# Designing a nanobody against a Sphingomonas XRE-family regulator

The target is a transcriptional regulator with an XRE-family HTH domain from Sphingomonas endophytica, possibly just one domain of the protein: MKEQAEFADWADFPARLRLARRQLGLNQTDFAAIGSVSLNSQGKYEAGLTEPSASYFASLAAAGVDVHWLLTGQRSAGALDEDLSIVVDAIAPLSGDQRAAILAVIHAFAS

The starting nanobody is: DVQLQASGGGSVQAGGSLRLSCVASQNVLRYGENGWYRQVPGSQRERVALIYLDETDYAGSVEGRFTISRDNAKNSIYLQMNNLKPEDSAVYYCRANGRIQYWGQGTQVTVSS

Predicted starting complex, target first:
């Protein structure tokens, strides 16, 4: 017996959306604002009652949400371990000059 | 190759508790969308609980009764199941879902009234 019909990864989209919101520490109102939708629409997305438009996902991506993961359950660009993920999260808000300084230190250790 | 080993199932009376464990042979339960699913014969596998980067989400039917957790040092996730009901009877599967998806073999949970 094939098991293809017994699991649909899209069925977990509402749960992934709730997880993404909680990871950012946001309530539904503030997260809806990121997606440029009403609170009512956000609530329906998280309940699995309606599906968001492509522009909603584009807005989430611009805000740094991993839309590839939301849609597929797979993290984009491959998985990082927890220590590397924490490093990436610490560096992400820094300026280009601050990032360049960090890279110089890394290169000094790697040389 | 990577293997997930699920255990902790068994028979229990309604109102009882069980703790399921899922142990990975490699570090595949730390990142990604990991969790527990269950299946009754003739039905689709359904999500029970997910853990992603220390945030959790539960199916409505189990919220408040089940708790998912992760122990990175043991390459394990767990499902604490309290106040069990006959409708919780199913085969429970763990899933590691990062860049590559892995499923455990399942562990049977049977709750008698």

Residues are numbered sequentially along each chain, without an antibody numbering scheme. The site includes the target's helical residues from D9 to Q23, H68 to T72, and E82 and D83, along with loop residues such as E6, F7 and G73 to A77. All structures and outcomes here are model predictions, plausible but never checked by experiment. Each variant is compared with the template, the best design so far.

1. The first variant changes Y to W at position 31 in CDR1 and D to Y at position 57 in CDR2. The starting nanobody has no reliable placement on the target, so neither old residue has known contacts. Is the variant predicted to hold on as well as before? No, it holds on less well. It also lacks a dependable pose, leaving no contacts to explain the decline.

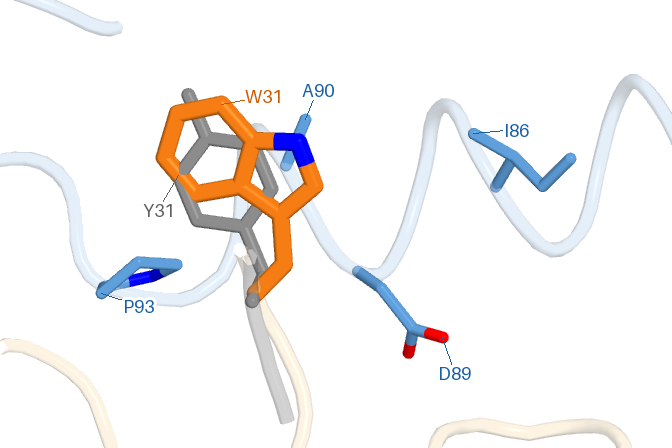
Y to W at position 31 near target I86, D89, A90 and P93, with the old binder laid onto the new pose, the old side chain gray, the new one orange and target residues blue. Here and below, any dashes link polar atoms that lie close in one sampled model; some don't hold up in repeat predictions, and the text doesn't count them.

2. Still on the unplaced starting design, the mutations are L to T at position 50 and L to Q at position 53 in CDR2, with N to S at position 97 in CDR3. Do they improve predicted recognition? No, recognition worsens. Both leucines give way to polar residues, but with the pose still uncertain, the cause is unknown.

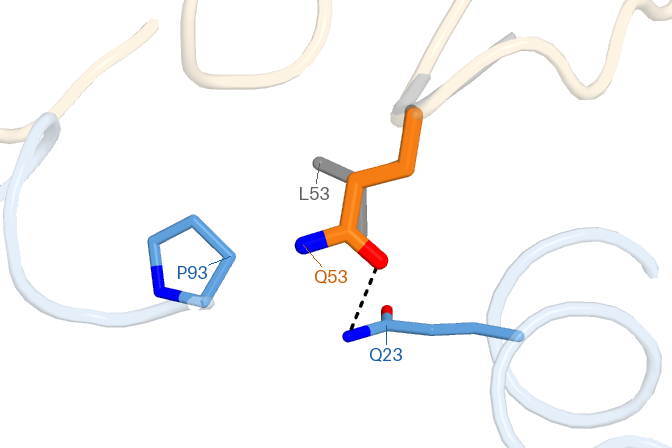
L to Q at position 53 near target Q23 and P93, with the old binder laid onto the new pose.

3. This variant combines Y to F at position 52, R to A at position 95 and G to R at position 98, none with established contacts. Should it be expected to gain binding? No, it loses binding in the model. It finds no settled position either, and the starting design remains the template.

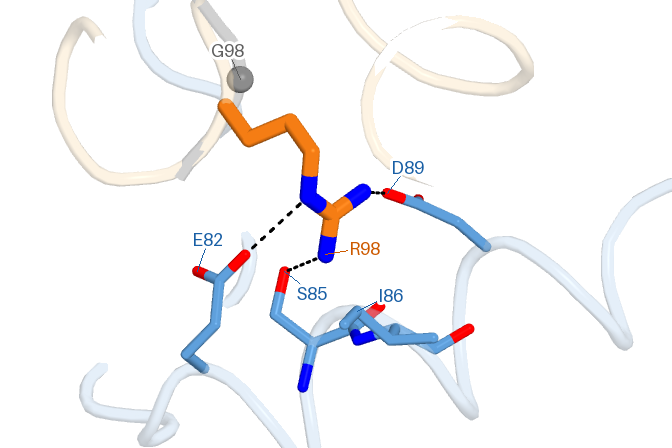
G to R at position 98 near target E82, S85, I86 and D89, with the old binder laid onto the new pose.

4. Now take G to Y at position 32, a CDR1 glycine with no assignable partner. Does the model rate it as helpful, harmful or neutral? It helps, and becomes the template. The nanobody now takes a defined pose, although its Y32 makes no consistent target contact. Replacing a flexible glycine may restrict the loop to a useful shape.

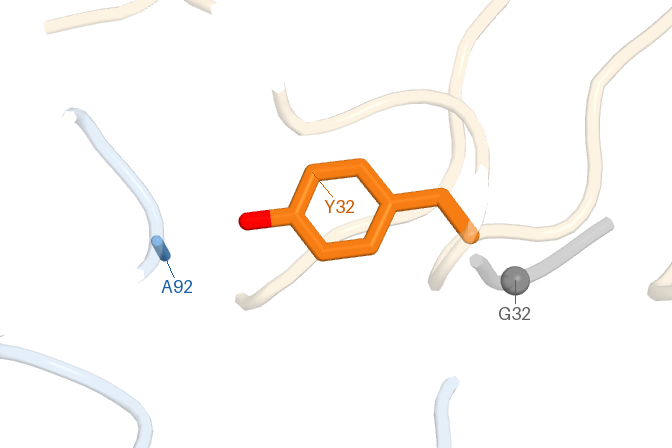
G to Y at position 32 near target A92, with the old binder laid onto the new pose.

5. The next mutation is Y to E at position 52. This CDR2 tyrosine rests against target W69, while its backbone hydrogen-bonds to target Q23. Does the variant represent an improvement in predicted binding? No, a large regression, and the pose becomes unreliable. A charged carboxylate is probably a poor substitute for an aromatic ring beside tryptophan.

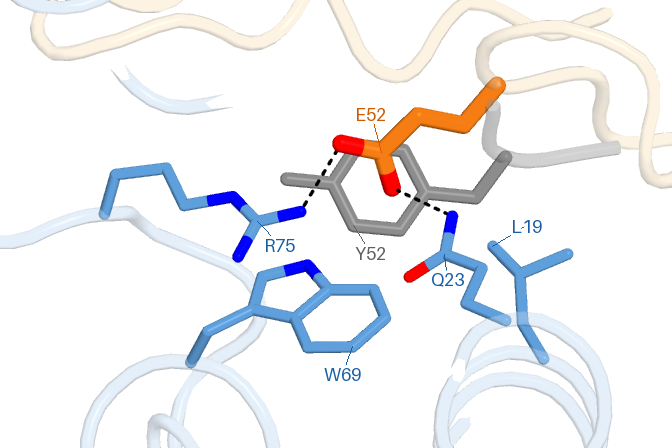
Y to E at position 52, with target L19, Q23, W69 and R75.

6. Here Y to R at position 52 comes with V to M at position 28 and L to E at position 53. Binder Y52 meets target Q23 and W69, binder L53 grazes Q23, and binder V28 has no regular partner. Would you estimate that binding improves, suffers or holds? It likely suffers badly. The model can no longer place the nanobody. Losing the tyrosine is a plausible cause, though the other mutations may contribute.

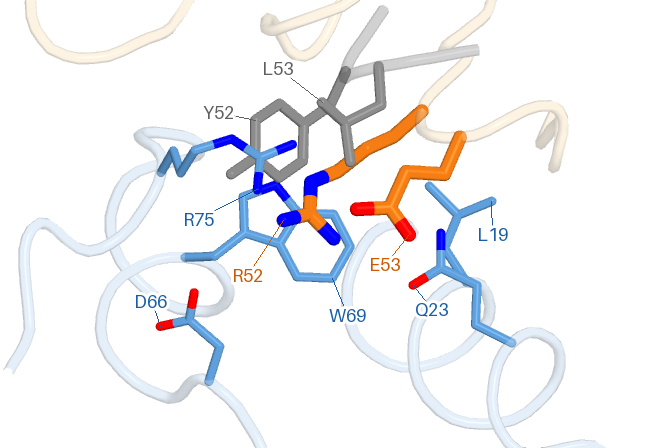
Y to R at position 52 and L to E at position 53, with target L19, Q23, D66, W69 and R75.

7. Consider N to T at position 34, a CDR1 residue with no lasting target contact. Is this variant expected to hold on as well as before? Yes, and even better, so it is the new template. The threonine makes no steady contact either, but binder L53 now leans on target Q23, binder N97 hydrogen-bonds to the backbone of target G73, and the backbone of binder G98 bonds to target Q74. Threonine, which favors extended backbone shapes, may be supporting the neighboring loops.

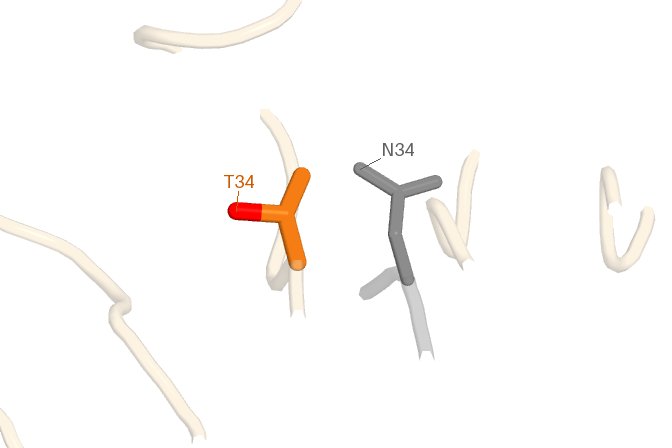
N to T at position 34, with no target residue close enough to draw.

8. This variant has R to K at position 95 in CDR3. The arginine forms salt bridges with target D9 and D12 while lying near the like charge of target R16. Does lysine confer better recognition in the model? No, recognition is essentially unaffected, and the template keeps arginine. Lysine makes the same bridges, suggesting that positive charge matters more than the exact group carrying it.

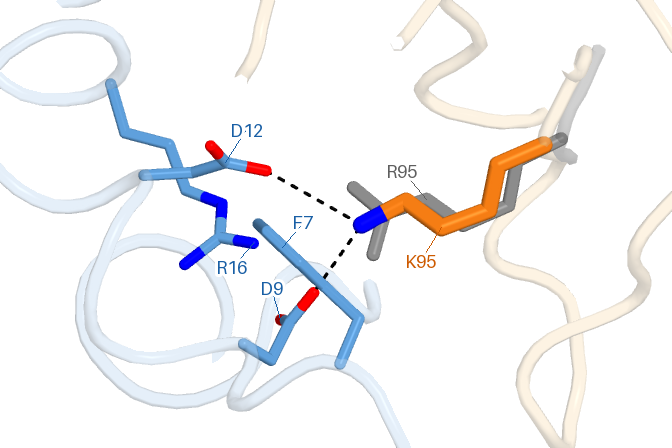
R to K at position 95, with target F7, D9, D12 and R16.

9. The mutations are E to Y at position 33, R to Q at position 95 and R to G at position 99. Binder E33 pairs with target R16 and hydrogen-bonds to target W69, though it sits near the acidic D9 and D12 that binder R95 bridges. The backbone of binder R99 bonds to target Q74. Is this a predicted gain-of-binding variant? No, it loses binding. In a shifted pose, the new tyrosine hydrogen-bonds to target D12 and R16 and lies against W69 and G73, but the glutamine and glycine only brush the target. CDR3 loses its bonds to target G73 and Q74. Extra packing apparently cannot repay the lost salt bridges and hydrogen bonds.

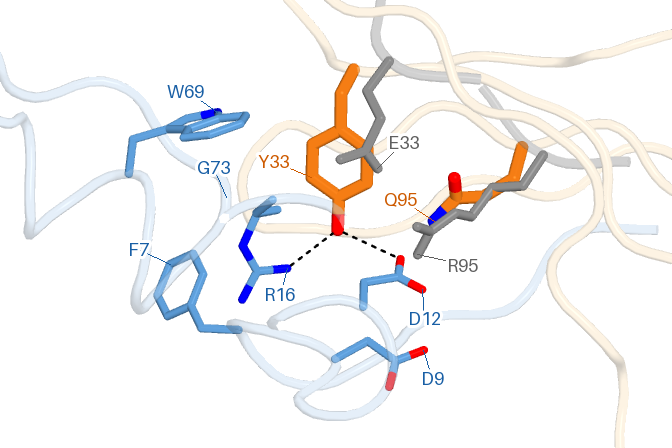
E to Y at position 33 and R to Q at position 95, with target D9, D12, R16, W69 and G73.

10. Next come Y to W at position 52, N to R at position 97 and Q to N at position 101. Binder Y52 contacts target Q23 and W69, binder N97 bonds to the backbone of target G73, and binder Q101 skims target F7 and D9. Is the predicted effect helpful, harmful or neutral? It hurts severely, and no trustworthy pose survives. Two hydrogen-bonding positions change at once, so the blame cannot be assigned to one.

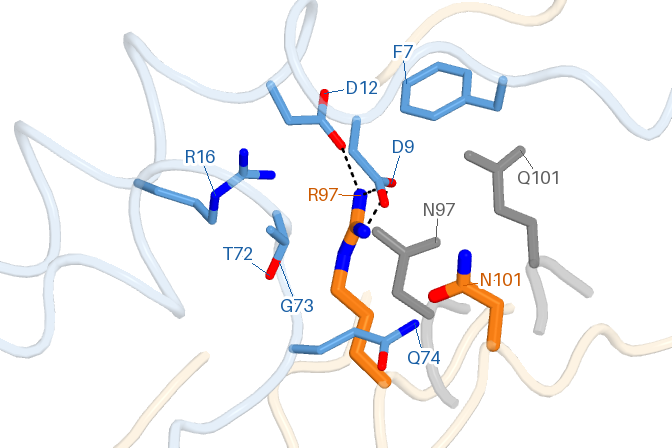
N to R at position 97 and Q to N at position 101, with target F7, D9, G73 and Q74.

11. This variant pairs N to H at position 27 with R to F at position 95. Binder N27 has no stable contact, whereas binder R95 bridges target D9 and D12. Does modelled binding improve? No, it regresses sharply, and the placement is lost. Phenylalanine cannot answer two carboxylates as arginine and lysine do, which is the likelier explanation, although the histidine is not tested separately.

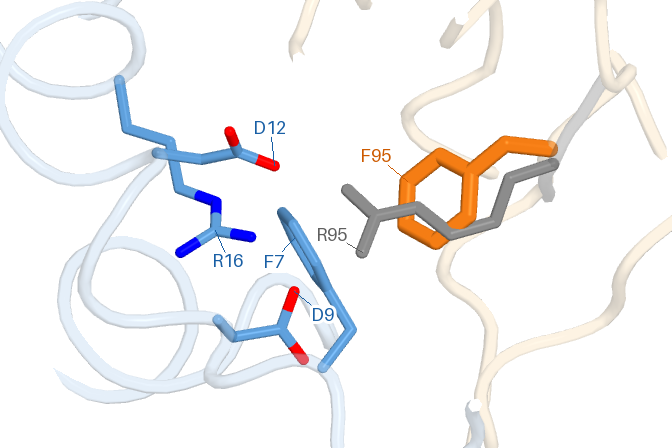
R to F at position 95 near target F7, D9, D12 and R16, with the variant laid onto the earlier design's pose.

12. Now Y to W at position 52 appears alone, replacing the residue that contacts target Q23 and W69. Will binding likely be improved, impaired or maintained? Likely impaired, and greatly. Tryptophan packs against target L19, Q23 and W69, but its backbone bond to Q23 is gone, as is the bond from binder G98 to target Q74. The larger ring may hold the backbone out of position, so aromatic character alone seems insufficient.

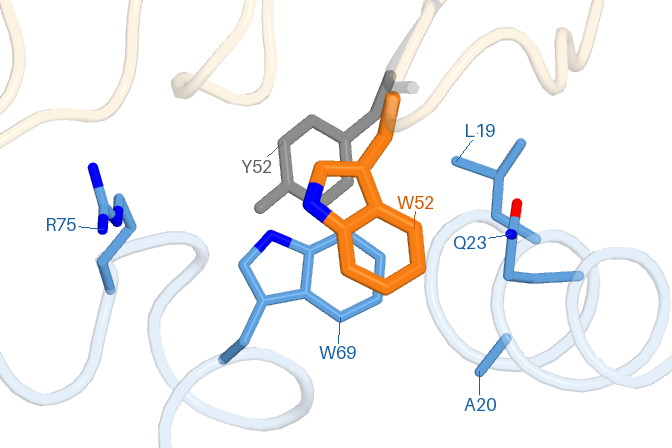
Y to W at position 52, with target L19, A20, Q23, W69 and R75.

13. The mutation is E to K at position 33. The glutamate engages target R16 and W69 but has like-charged neighbors in target D9 and D12. Does the variant hold on as well in the prediction? No, far less well, and without a credible pose. Lysine might suit the aspartates, but it would face R16 and add positive charge near binder R95. The pairing with R16 appears to matter more.

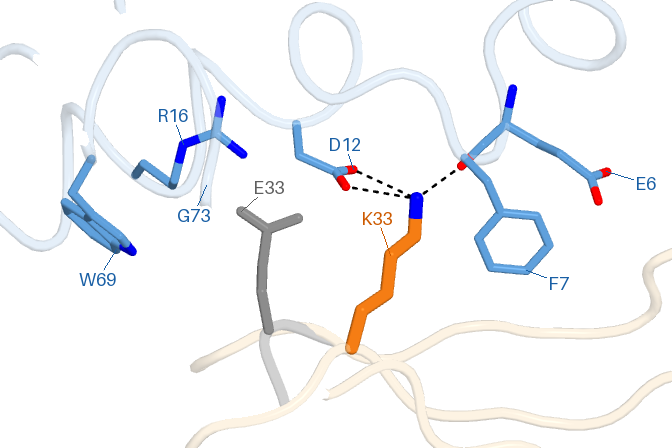
E to K at position 33, with target D12, R16, W69 and G73.

14. This variant combines Y to T at position 31, G to A at position 98 and I to P at position 100. Binder Y31 just reaches target R75, the backbone of binder G98 bonds to target Q74, and binder I100 grazes Q74. Is recognition predicted to improve? Yes, and all three mutations enter the template. The pose shifts, with binder T31 packing against R75 and bonding to it through its backbone. Binder A98 keeps the Q74 bond, while binder R99 trades its own for packing. The proline has no steady contact, but it and the alanine may stiffen CDR3.

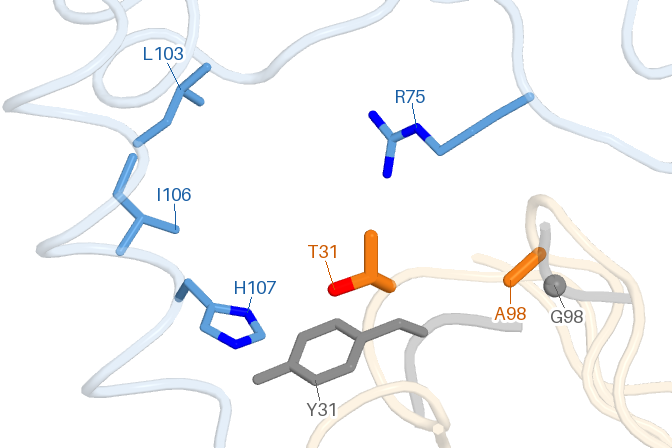
Y to T at position 31 and G to A at position 98, with target R75, L103, I106 and H107.

15. Take L to K at position 53, where the leucine lies against target Q23. Should this count as a predicted gain of binding? No, binding is about neutral, and leucine stays. Lysine also packs against Q23, probably using the hydrocarbon part of its side chain as leucine does.

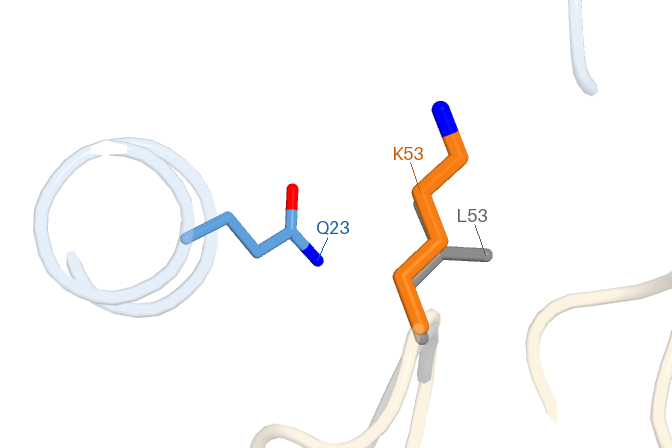
L to K at position 53, with target Q23.

16. This variant makes the reversion T to Y at position 31, where threonine has packing and a backbone bond with target R75. Does it help, hurt or make no difference in the model? It is roughly neutral, so threonine remains. Tyrosine loses the packing but keeps the bond, which needs no particular side chain. The gain in variant 14 therefore probably owes more to its CDR3 mutations.

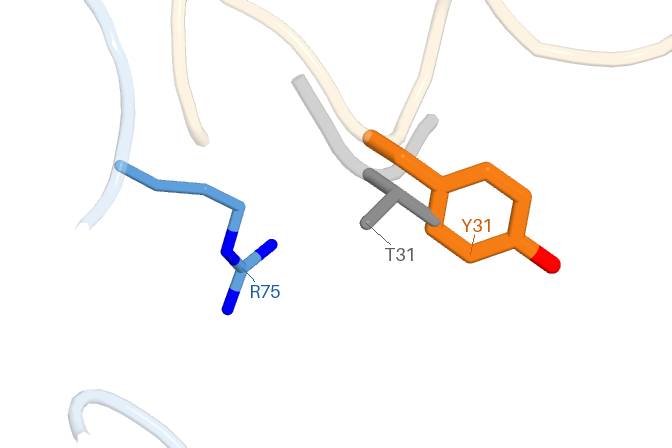
T to Y at position 31, with target R75.

17. Here CDR1 receives L to F at position 29 and Y to H at position 32. The leucine has no consistent contact, and the tyrosine now rests on target R75. Is this an improvement in predicted binding? Yes, and both mutations are kept. Histidine still rests on R75, and phenylalanine has no steady partner. Binder E33 picks up packing against target R16 as binder T31 loses its packing against R75. The loop may sit better, but these small changes do not reveal which mutation is responsible.

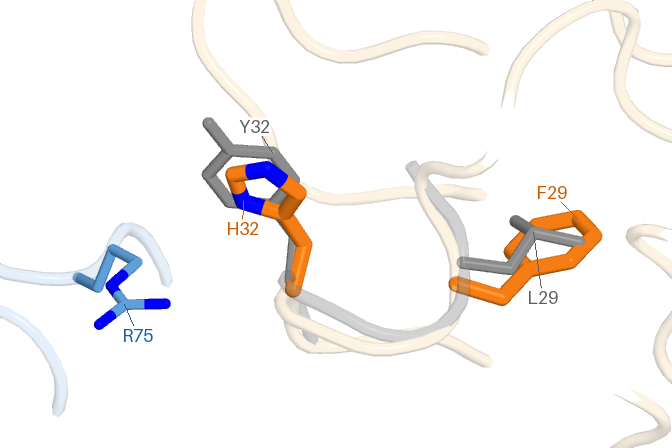
Y to H at position 32 and L to F at position 29, with target R75.

Variant 17 is the best design overall, with a confidently modelled interface and far better predicted binding than the start. It carries binder F29, T31, H32, T34, A98 and P100: DVQLQASGGGSVQAGGSLRLSCVASQNVFRTHETGWYRQVPGSQRERVALIYLDETDYAGSVEGRFTISRDNAKNSIYLQMNNLKPEDSAVYYCRANARPQYWGQGTQVTVSS

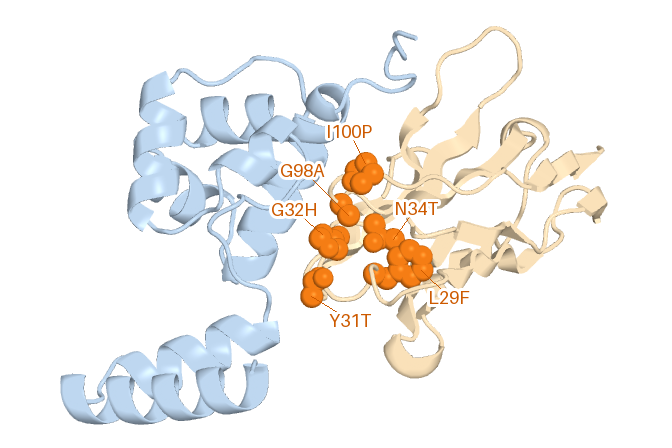
The whole final complex, with the target pale blue, the binder pale orange and side chains that differ from the start as orange spheres.

For this target, the predictions favor a binder that matches its mixed charges: arginine or lysine at position 95 for target D9 and D12, and glutamate at 33 for target R16 and W69. They favor tyrosine at 52, packed against target W69 with its backbone bonded to Q23, while 53 accepts leucine or lysine.

The model also favors a binder that follows the target's G73 to R75 loop, with asparagine at 97, backbone hydrogen bonds from 31 and 98, and a ring at 32. Threonine at 34 and the pairing of alanine at 98 with proline at 100 seem to help through loop shape. Further modelled support, never tested by single mutations, comes from binder Y37, R45 and W103 around target F7. Salt bridges also join binder R30 to target E82, binder R45 to target E6, binder R47 to target D12, and binder D57 to target R18 and R22.

The predictions argue against a charged or bulkier residue at 52, a charge reversal at 33, and, less directly, the loss of positive charge at 95. They favor keeping these anchors and adjusting the loops around them.